Designing a minibinder against the toxin RelE

How does a small protein hold on to a surface where oily and charged groups lie side by side? The site on the bacterial addiction module toxin RelE mixes leucines and methionines with lysines, acidic side chains and a stretch of strand. Covering hydrocarbon is generally rewarding, but any polar group that loses its water needs a new partner.

The target sequence is: MLDIEYTTQFKKDLKRALRRQKSLKKIQDIMEKIANEESLEKKLLDHPLTGEWRGFRELHIEPDWLLIYEITSNNKTVIFTRTGTHSDLF

The starting binder, 86 residues long, is: SNAGGSKKEKKIDAKNGPKPYKMMLKQIKESIKAFKKAYKEGNLKEMARLITLARYRVPLYEVKDVDVTLLKKVLAIFKATYKASQ

The two are predicted to dock like this:
Amino acid sequence: MLDIEYTTQFKKDLKRALRRQKSLKKIQDIMEKIANEESLEKKLLDHPLTGEWRGFRELHIEPDWLLIYEITSNNKTVIFTRTGTHSDLF
Amino acid sequence: SNAGGSKKEKKIDAKNGPKPYKMMLKQIKESIKAFKKAYKEGNLKEMARLITLARYRVPLYEVKDVDVTLLKKVLAIFKATYKASQ
């Protein structure tokens, strides 16, 4: 299992999502799959980001609920970086 | 499931799933069972994995204003037992 870290901004993002009644269980299940290096369902559309986000990955928990994360260069840590709608993050 | 422990099942909304506190309690029970098994088997890797899970979950439940006192106690016991097992 990868070590798990998350940014201060991720905690703020998560609080906003939960106030909008998004499922804590749903995001938690996905985060744990990533940390356990389990394969993700194709519908999540997990993919690398480019440009200023080079080195980060993004997936769609729901069509307009994104999770941005990175796996450190030593492949030992996952950092949950941002979550929210497209409007929240971009 | 806990027979009769399904408090107010009518409150559990399919959209949001189980209430966060009930979810945390279920995870704690599962973690204690798995940790005791790993300890008995000398499985240090599994003990460390369960510590990582308990540790990262604390802030997630705090964001939802869930009382994490029990989870923090369990985390402390797991850490102490793991350290003593090395």

All structures and binding effects here are computed, and none is measured. Each mutant is made from, and compared with, the working design, the best so far. Replacements are always in the binder, and target residues are marked as such.

1. What does Thr52Val/Tyr61Thr do in helix 2? Result: Predicted affinity falls sharply. Thr52 lies against target Met1 and Ile4, and Tyr61 against target Leu24. The mutant removes a hydroxyl at one position and a ring at the other, but it cannot be placed reliably, and either could be responsible.

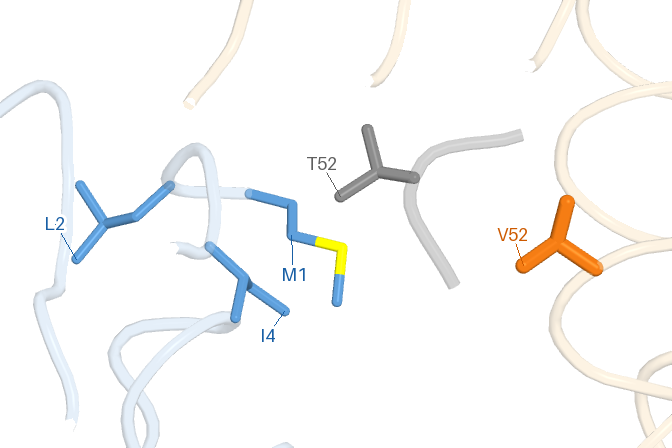
Thr52Val is overlaid on the working design's pose, with the old side chain gray, the new one orange, and target Met1, Leu2 and Ile4 blue. Here and below, any dashes link polar atoms that lie close in one sampled model; the text counts only contacts that most of the models share.

2. How does Arg55Met/Tyr61Trp fare? Result: The calculation strongly disfavors it and finds no dependable binding mode. Methionine cannot reproduce Arg55's hydrogen bond to the backbone of target Ile4, and tryptophan may fit poorly beside target Leu24. Their effects cannot be separated.

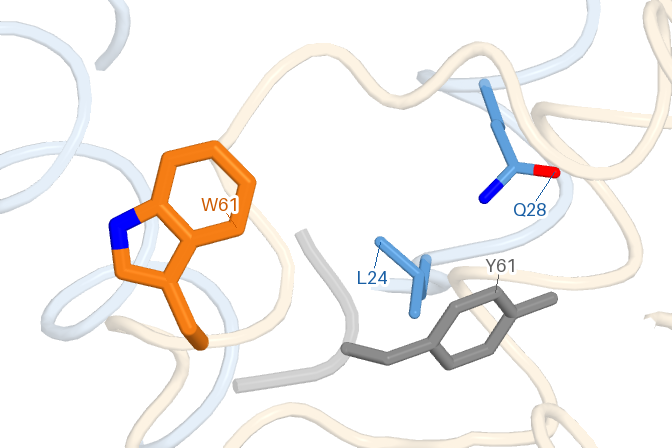
Tyr61Trp is overlaid on the working design's pose beside target Leu24 and Gln28.

3. What happens with Arg57Gln alone? Result: Computed binding goes far down. Arg57, in helix 2, forms a salt bridge with target Glu32. Glutamine is polar but neutral, so the lost charge pairing may explain why the mutant has no settled position.

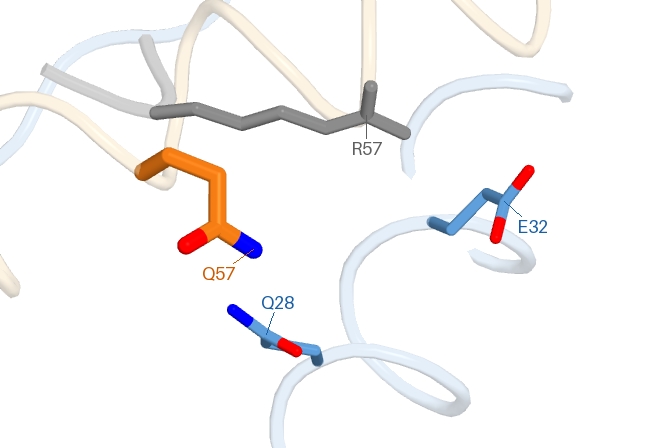
Arg57Gln is shown with target Gln28 and Glu32.

4. And what about Arg57Lys? Result: Predicted affinity falls steeply, and the docking is uncertain. Lysine keeps the positive charge, so charge alone seems insufficient. Target Glu32 probably suits the reach of arginine and its flat, hydrogen-bonding guanidinium group.

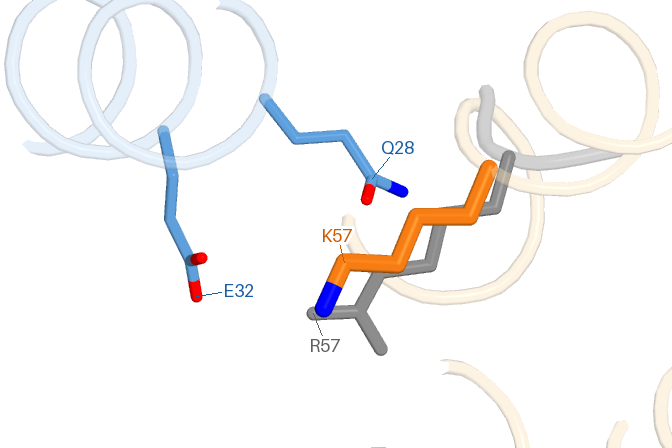
Arg57Lys is shown with target Gln28 and Glu32.

5. What follows from Tyr56Asn/Arg57Val? Result: The pair is expected to hurt greatly, and yields no trustworthy complex. Tyr56 rests against target Ile4 and Glu32 and hydrogen-bonds to the latter. Losing Arg57's salt bridge could suffice as an explanation, so we learn little about asparagine.

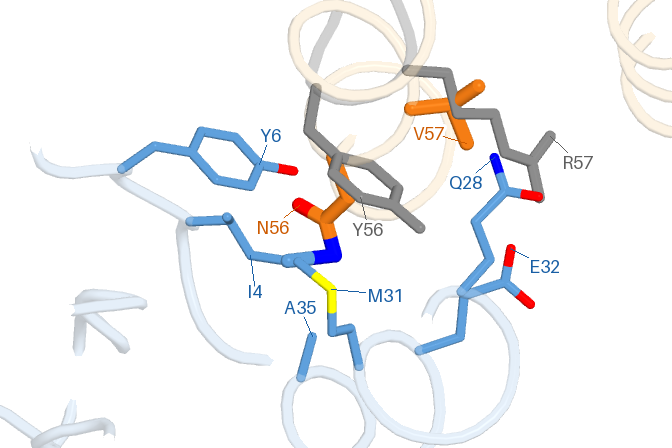
Tyr56Asn/Arg57Val appears among target Ile4, Tyr6, Gln28, Met31 and Glu32.

6. How does the calculation treat Asn16Arg/Leu60Trp? Result: It is heavily disfavored, with no clear placement. Asn16, in helix 1, only grazes target Gln21, whereas Leu60, in helix 2, nestles against target Gln28 and Met31. Tryptophan may be too bulky there, though the arginine could also contribute.

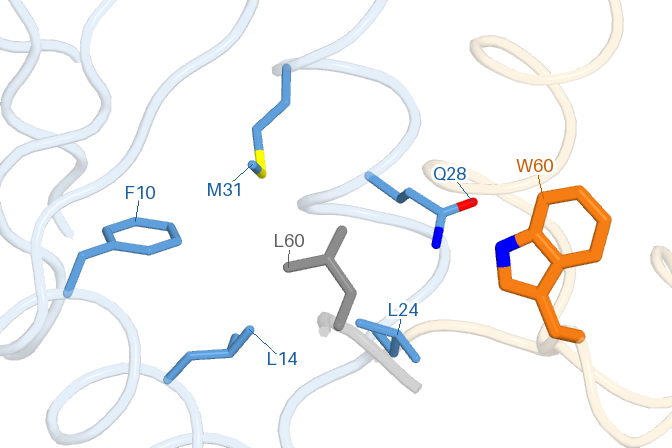
Leu60Trp is overlaid on the working design's pose near target Leu14, Leu24, Gln28 and Met31.

7. What comes of Arg55Val/Arg57Leu? Result: Computed binding drops a long way, and the complex is left undefined. Hydrocarbon side chains can supply neither the hydrogen bond to target Ile4's backbone nor the salt bridge to target Glu32, a plausible reason for the loss.

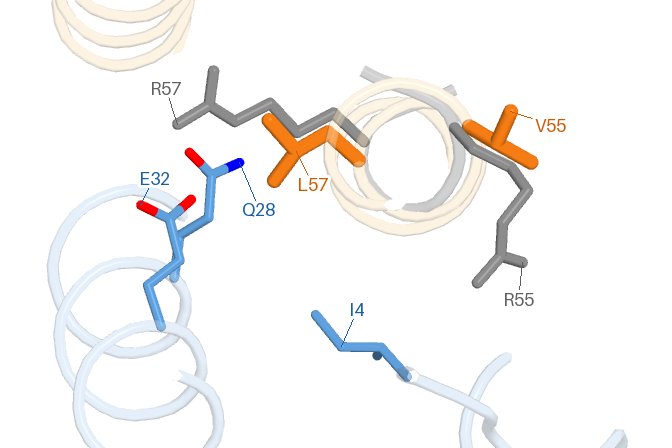
Arg55Val/Arg57Leu is overlaid on the working design's pose with target Ile4, Gln28 and Glu32.

8. What is the effect of Pro59Lys in helix 2? Result: Predicted affinity falls sharply, with no reliable fit. Proline often disturbs helices, but this one sits against target Tyr6. Its compact ring may suit that aromatic surface better than a long, charged chain does.

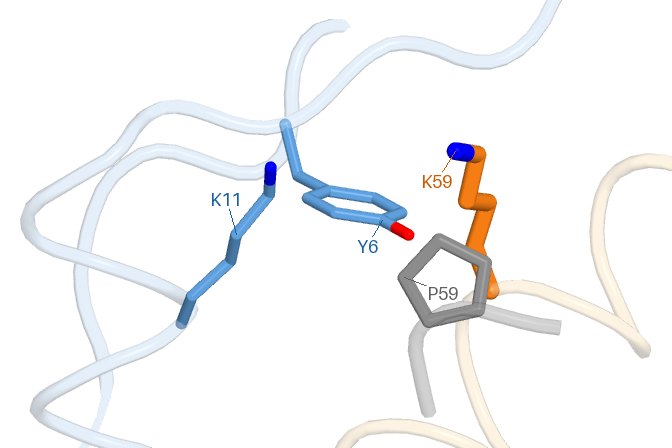
Pro59Lys is shown with target Tyr6 and Lys11.

9. Where does Pro18Lys/Tyr56Asn lead? Result: Computed binding goes far down, and no convincing arrangement emerges. The tyrosine ring leaves target Ile4 and Glu32, while Pro18, in helix 1, has no lasting target contact to lose. The proline might shape the binder itself, but the contacts cannot settle the cause.

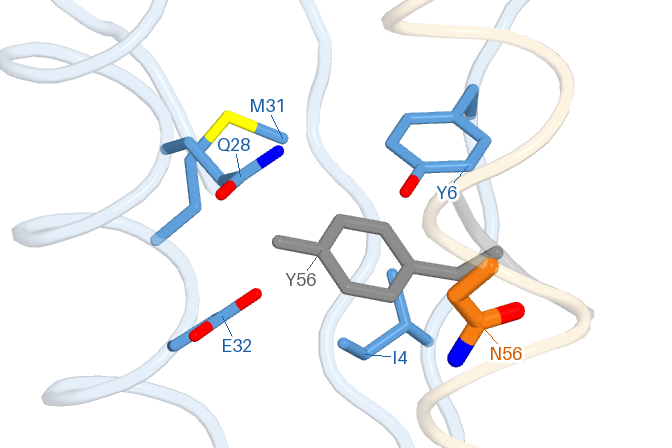
Tyr56Asn appears among target Ile4, Tyr6, Gln28, Met31 and Glu32.

10. What about Met23Leu/Tyr56Asn? Result: Predicted affinity rises, and this mutant becomes the working design. In helix 1, Met23 touches target Leu24 and Lys25, while Leu23 keeps only the lysine contact. Asn56 gives up target Glu32 but stays against target Ile4, hydrogen-bonds to the backbone of target Leu2 and Ile4, and makes a backbone hydrogen bond to target Tyr6. The binder shifts: Arg55 gains a salt bridge with target Asp3, Leu60 reaches target Leu24, and Thr52 leaves target Ile4. A short amide can both donate and accept hydrogen bonds, which suits exposed backbone. Yet Asn56 also occurs in mutants 5 and 9, so its value appears to depend on its company, and the credit belongs to the pair.

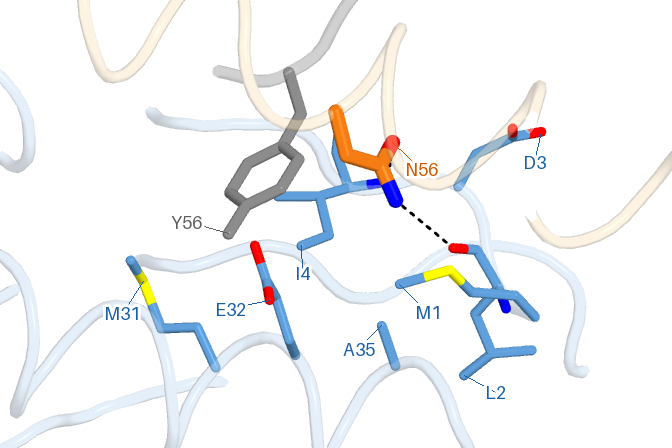
Tyr56Asn is shown with target Met1, Leu2, Asp3, Ile4 and Glu32.

11. How does Gln27Tyr/Tyr61Ser compare? Result: It is expected to hurt badly, and its position on RelE is unresolved. Gln27, in helix 1, hydrogen-bonds to target Gln28, and Tyr61 covers target Leu24. Losing the amide, the ring or both could be the cause.

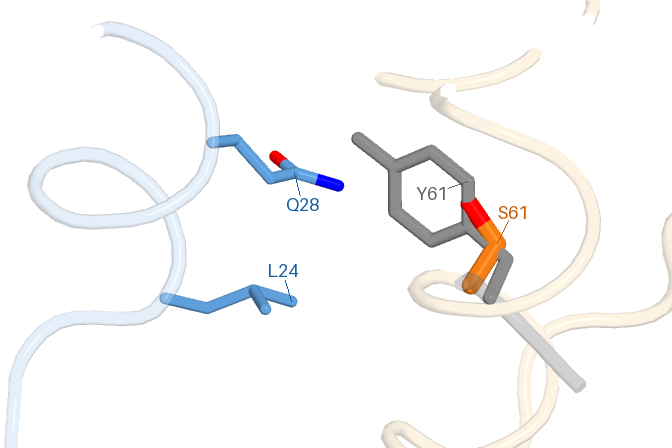
Tyr61Ser is shown with target Leu24 and Gln28.

12. What does Leu23Tyr do? Result: Predicted affinity falls a great deal. Tyrosine still meets target Lys25, and Lys64 gains contact with target Leu24, but Arg49 loses target Met1 and Leu60 loses target Met31. The larger side chain may disturb the seating of helix 2, since the local contact alone does not explain the loss.

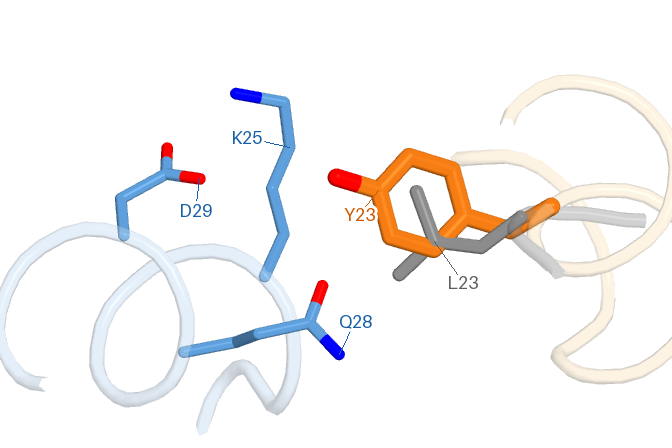
Leu23Tyr is shown with target Lys25, Gln28 and Asp29.

13. What happens with Thr52Phe/Asn56Leu? Result: The calculation strongly disfavors the pair and cannot seat it securely. Leucine resembles asparagine in size but lacks the amide that bonds to the backbone of target Leu2 and Ile4. Phenylalanine may also crowd target Met1, which Thr52 touches.

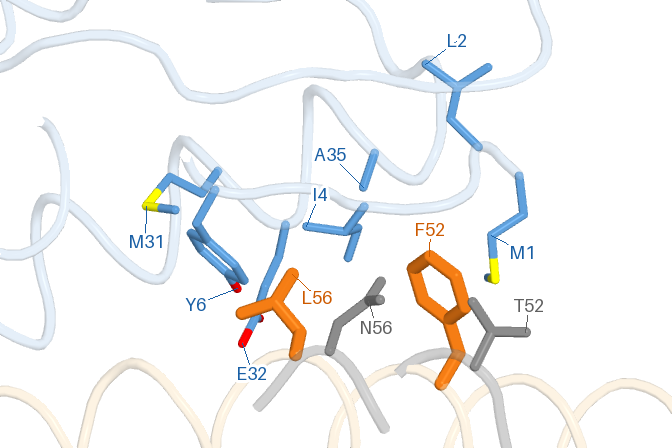
Thr52Phe/Asn56Leu appears among target Met1, Leu2, Ile4, Tyr6 and Glu32.

14. How does Leu60Val fare? Result: Computed binding goes down steeply, leaving no credible docking. Leu60 lies among target Tyr6, Leu24, Gln28 and Met31. Valine is shorter and less comfortable in a helix, so hydrophobicity is probably not enough without leucine's reach and shape.

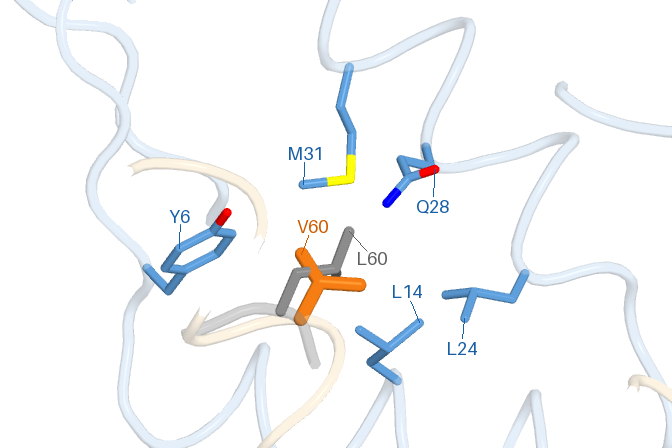
Leu60Val appears among target Tyr6, Leu24, Gln28 and Met31.

15. What is the effect of Pro20Phe in helix 1? Result: Predicted affinity rises greatly, and this becomes the working design. Pro20 merely brushes target Leu24, whereas phenylalanine lies against target Leu18 and Leu24, plausibly shielding their hydrocarbon from water. Glu9 and Ile12 now meet target Arg19, and Asp13 forms a salt bridge with it. These gains apparently outweigh the loss of Asn56's backbone bond to target Tyr6, Leu60's contact with target Met31 and Tyr61's with target Leu24.

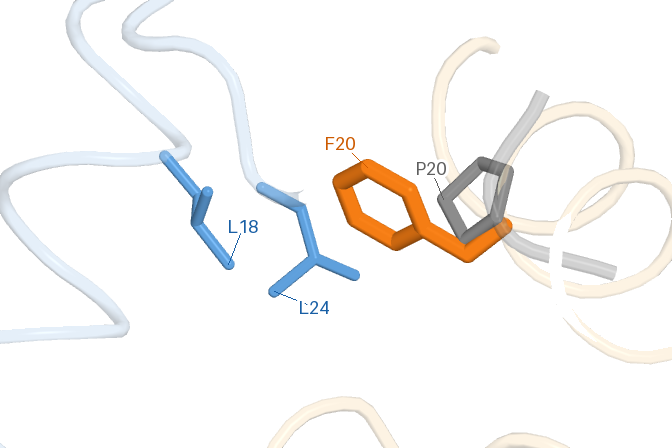
Pro20Phe is shown with target Leu18 and Leu24.

16. What does Leu53Ser do in helix 2? Result: It is expected to hurt severely. Leu53 rests against target Met1 and Glu32, while serine offers a hydrogen bond to that glutamate. Arg49 loses target Met1, and Asn56 loses its bond to target Leu2. Asn56 gains contacts with target Asp3 and Tyr6, and Leu60 with target Leu14 and Met31, but these seemingly cannot make up for uncovering the start of the target chain.

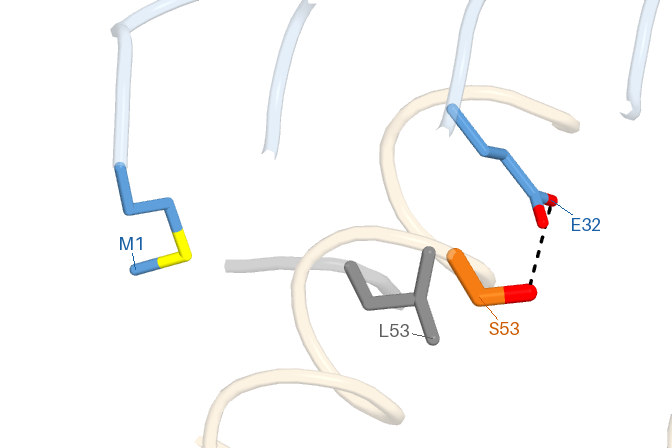
Leu53Ser is shown with target Met1 and Glu32.

The best design overall is mutant 15, which carries Pro20Phe/Met23Leu/Tyr56Asn. Its predicted affinity is far above that of the start, and its interface is modelled with confidence.

Its sequence is: SNAGGSKKEKKIDAKNGPKFYKLMLKQIKESIKAFKKAYKEGNLKEMARLITLARNRVPLYEVKDVDVTLLKKVLAIFKATYKASQ

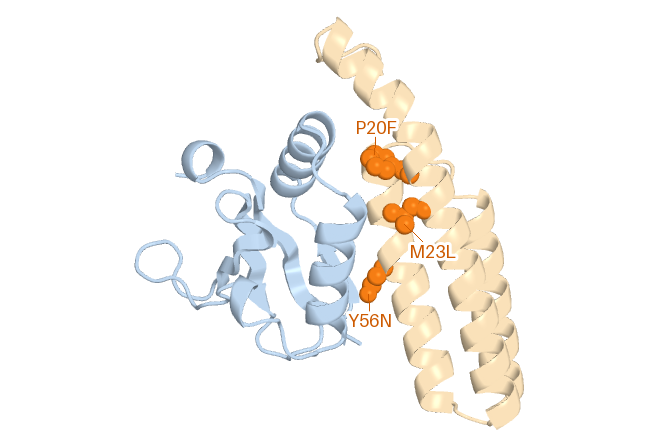
The whole final complex shows the target in pale blue and the binder in pale orange, with the Pro20Phe/Met23Leu/Tyr56Asn side chains as orange spheres.

What, then, does RelE want from a binder? On helix 1, the predictions favor phenylalanine at position 20, over target Leu18 and Leu24, and leucine rather than tyrosine at 23, beside target Lys25. The final model also pairs Asp13 with target Arg19 and Gln27 with target Gln28, though neither is tested alone.

On helix 2, they favor arginine at 57 for target Glu32, leucine at 53 over target Met1, proline at 59 against target Tyr6, and leucine at 60 among target Tyr6, Leu24 and Gln28. Asn56, favored together with Leu23, offers a small amide to the target backbone. Arg55 and Tyr61, which in the final model bond to target Asp3 and Gln28 respectively, seem worth keeping, although the evidence comes only from paired replacements.

The predictions argue against shortening the leucines at 53 and 60, putting lysine at 59, exchanging hydrogen-bonding side chains at 55 to 57 for hydrocarbon, or assuming that any positive charge can stand in for Arg57.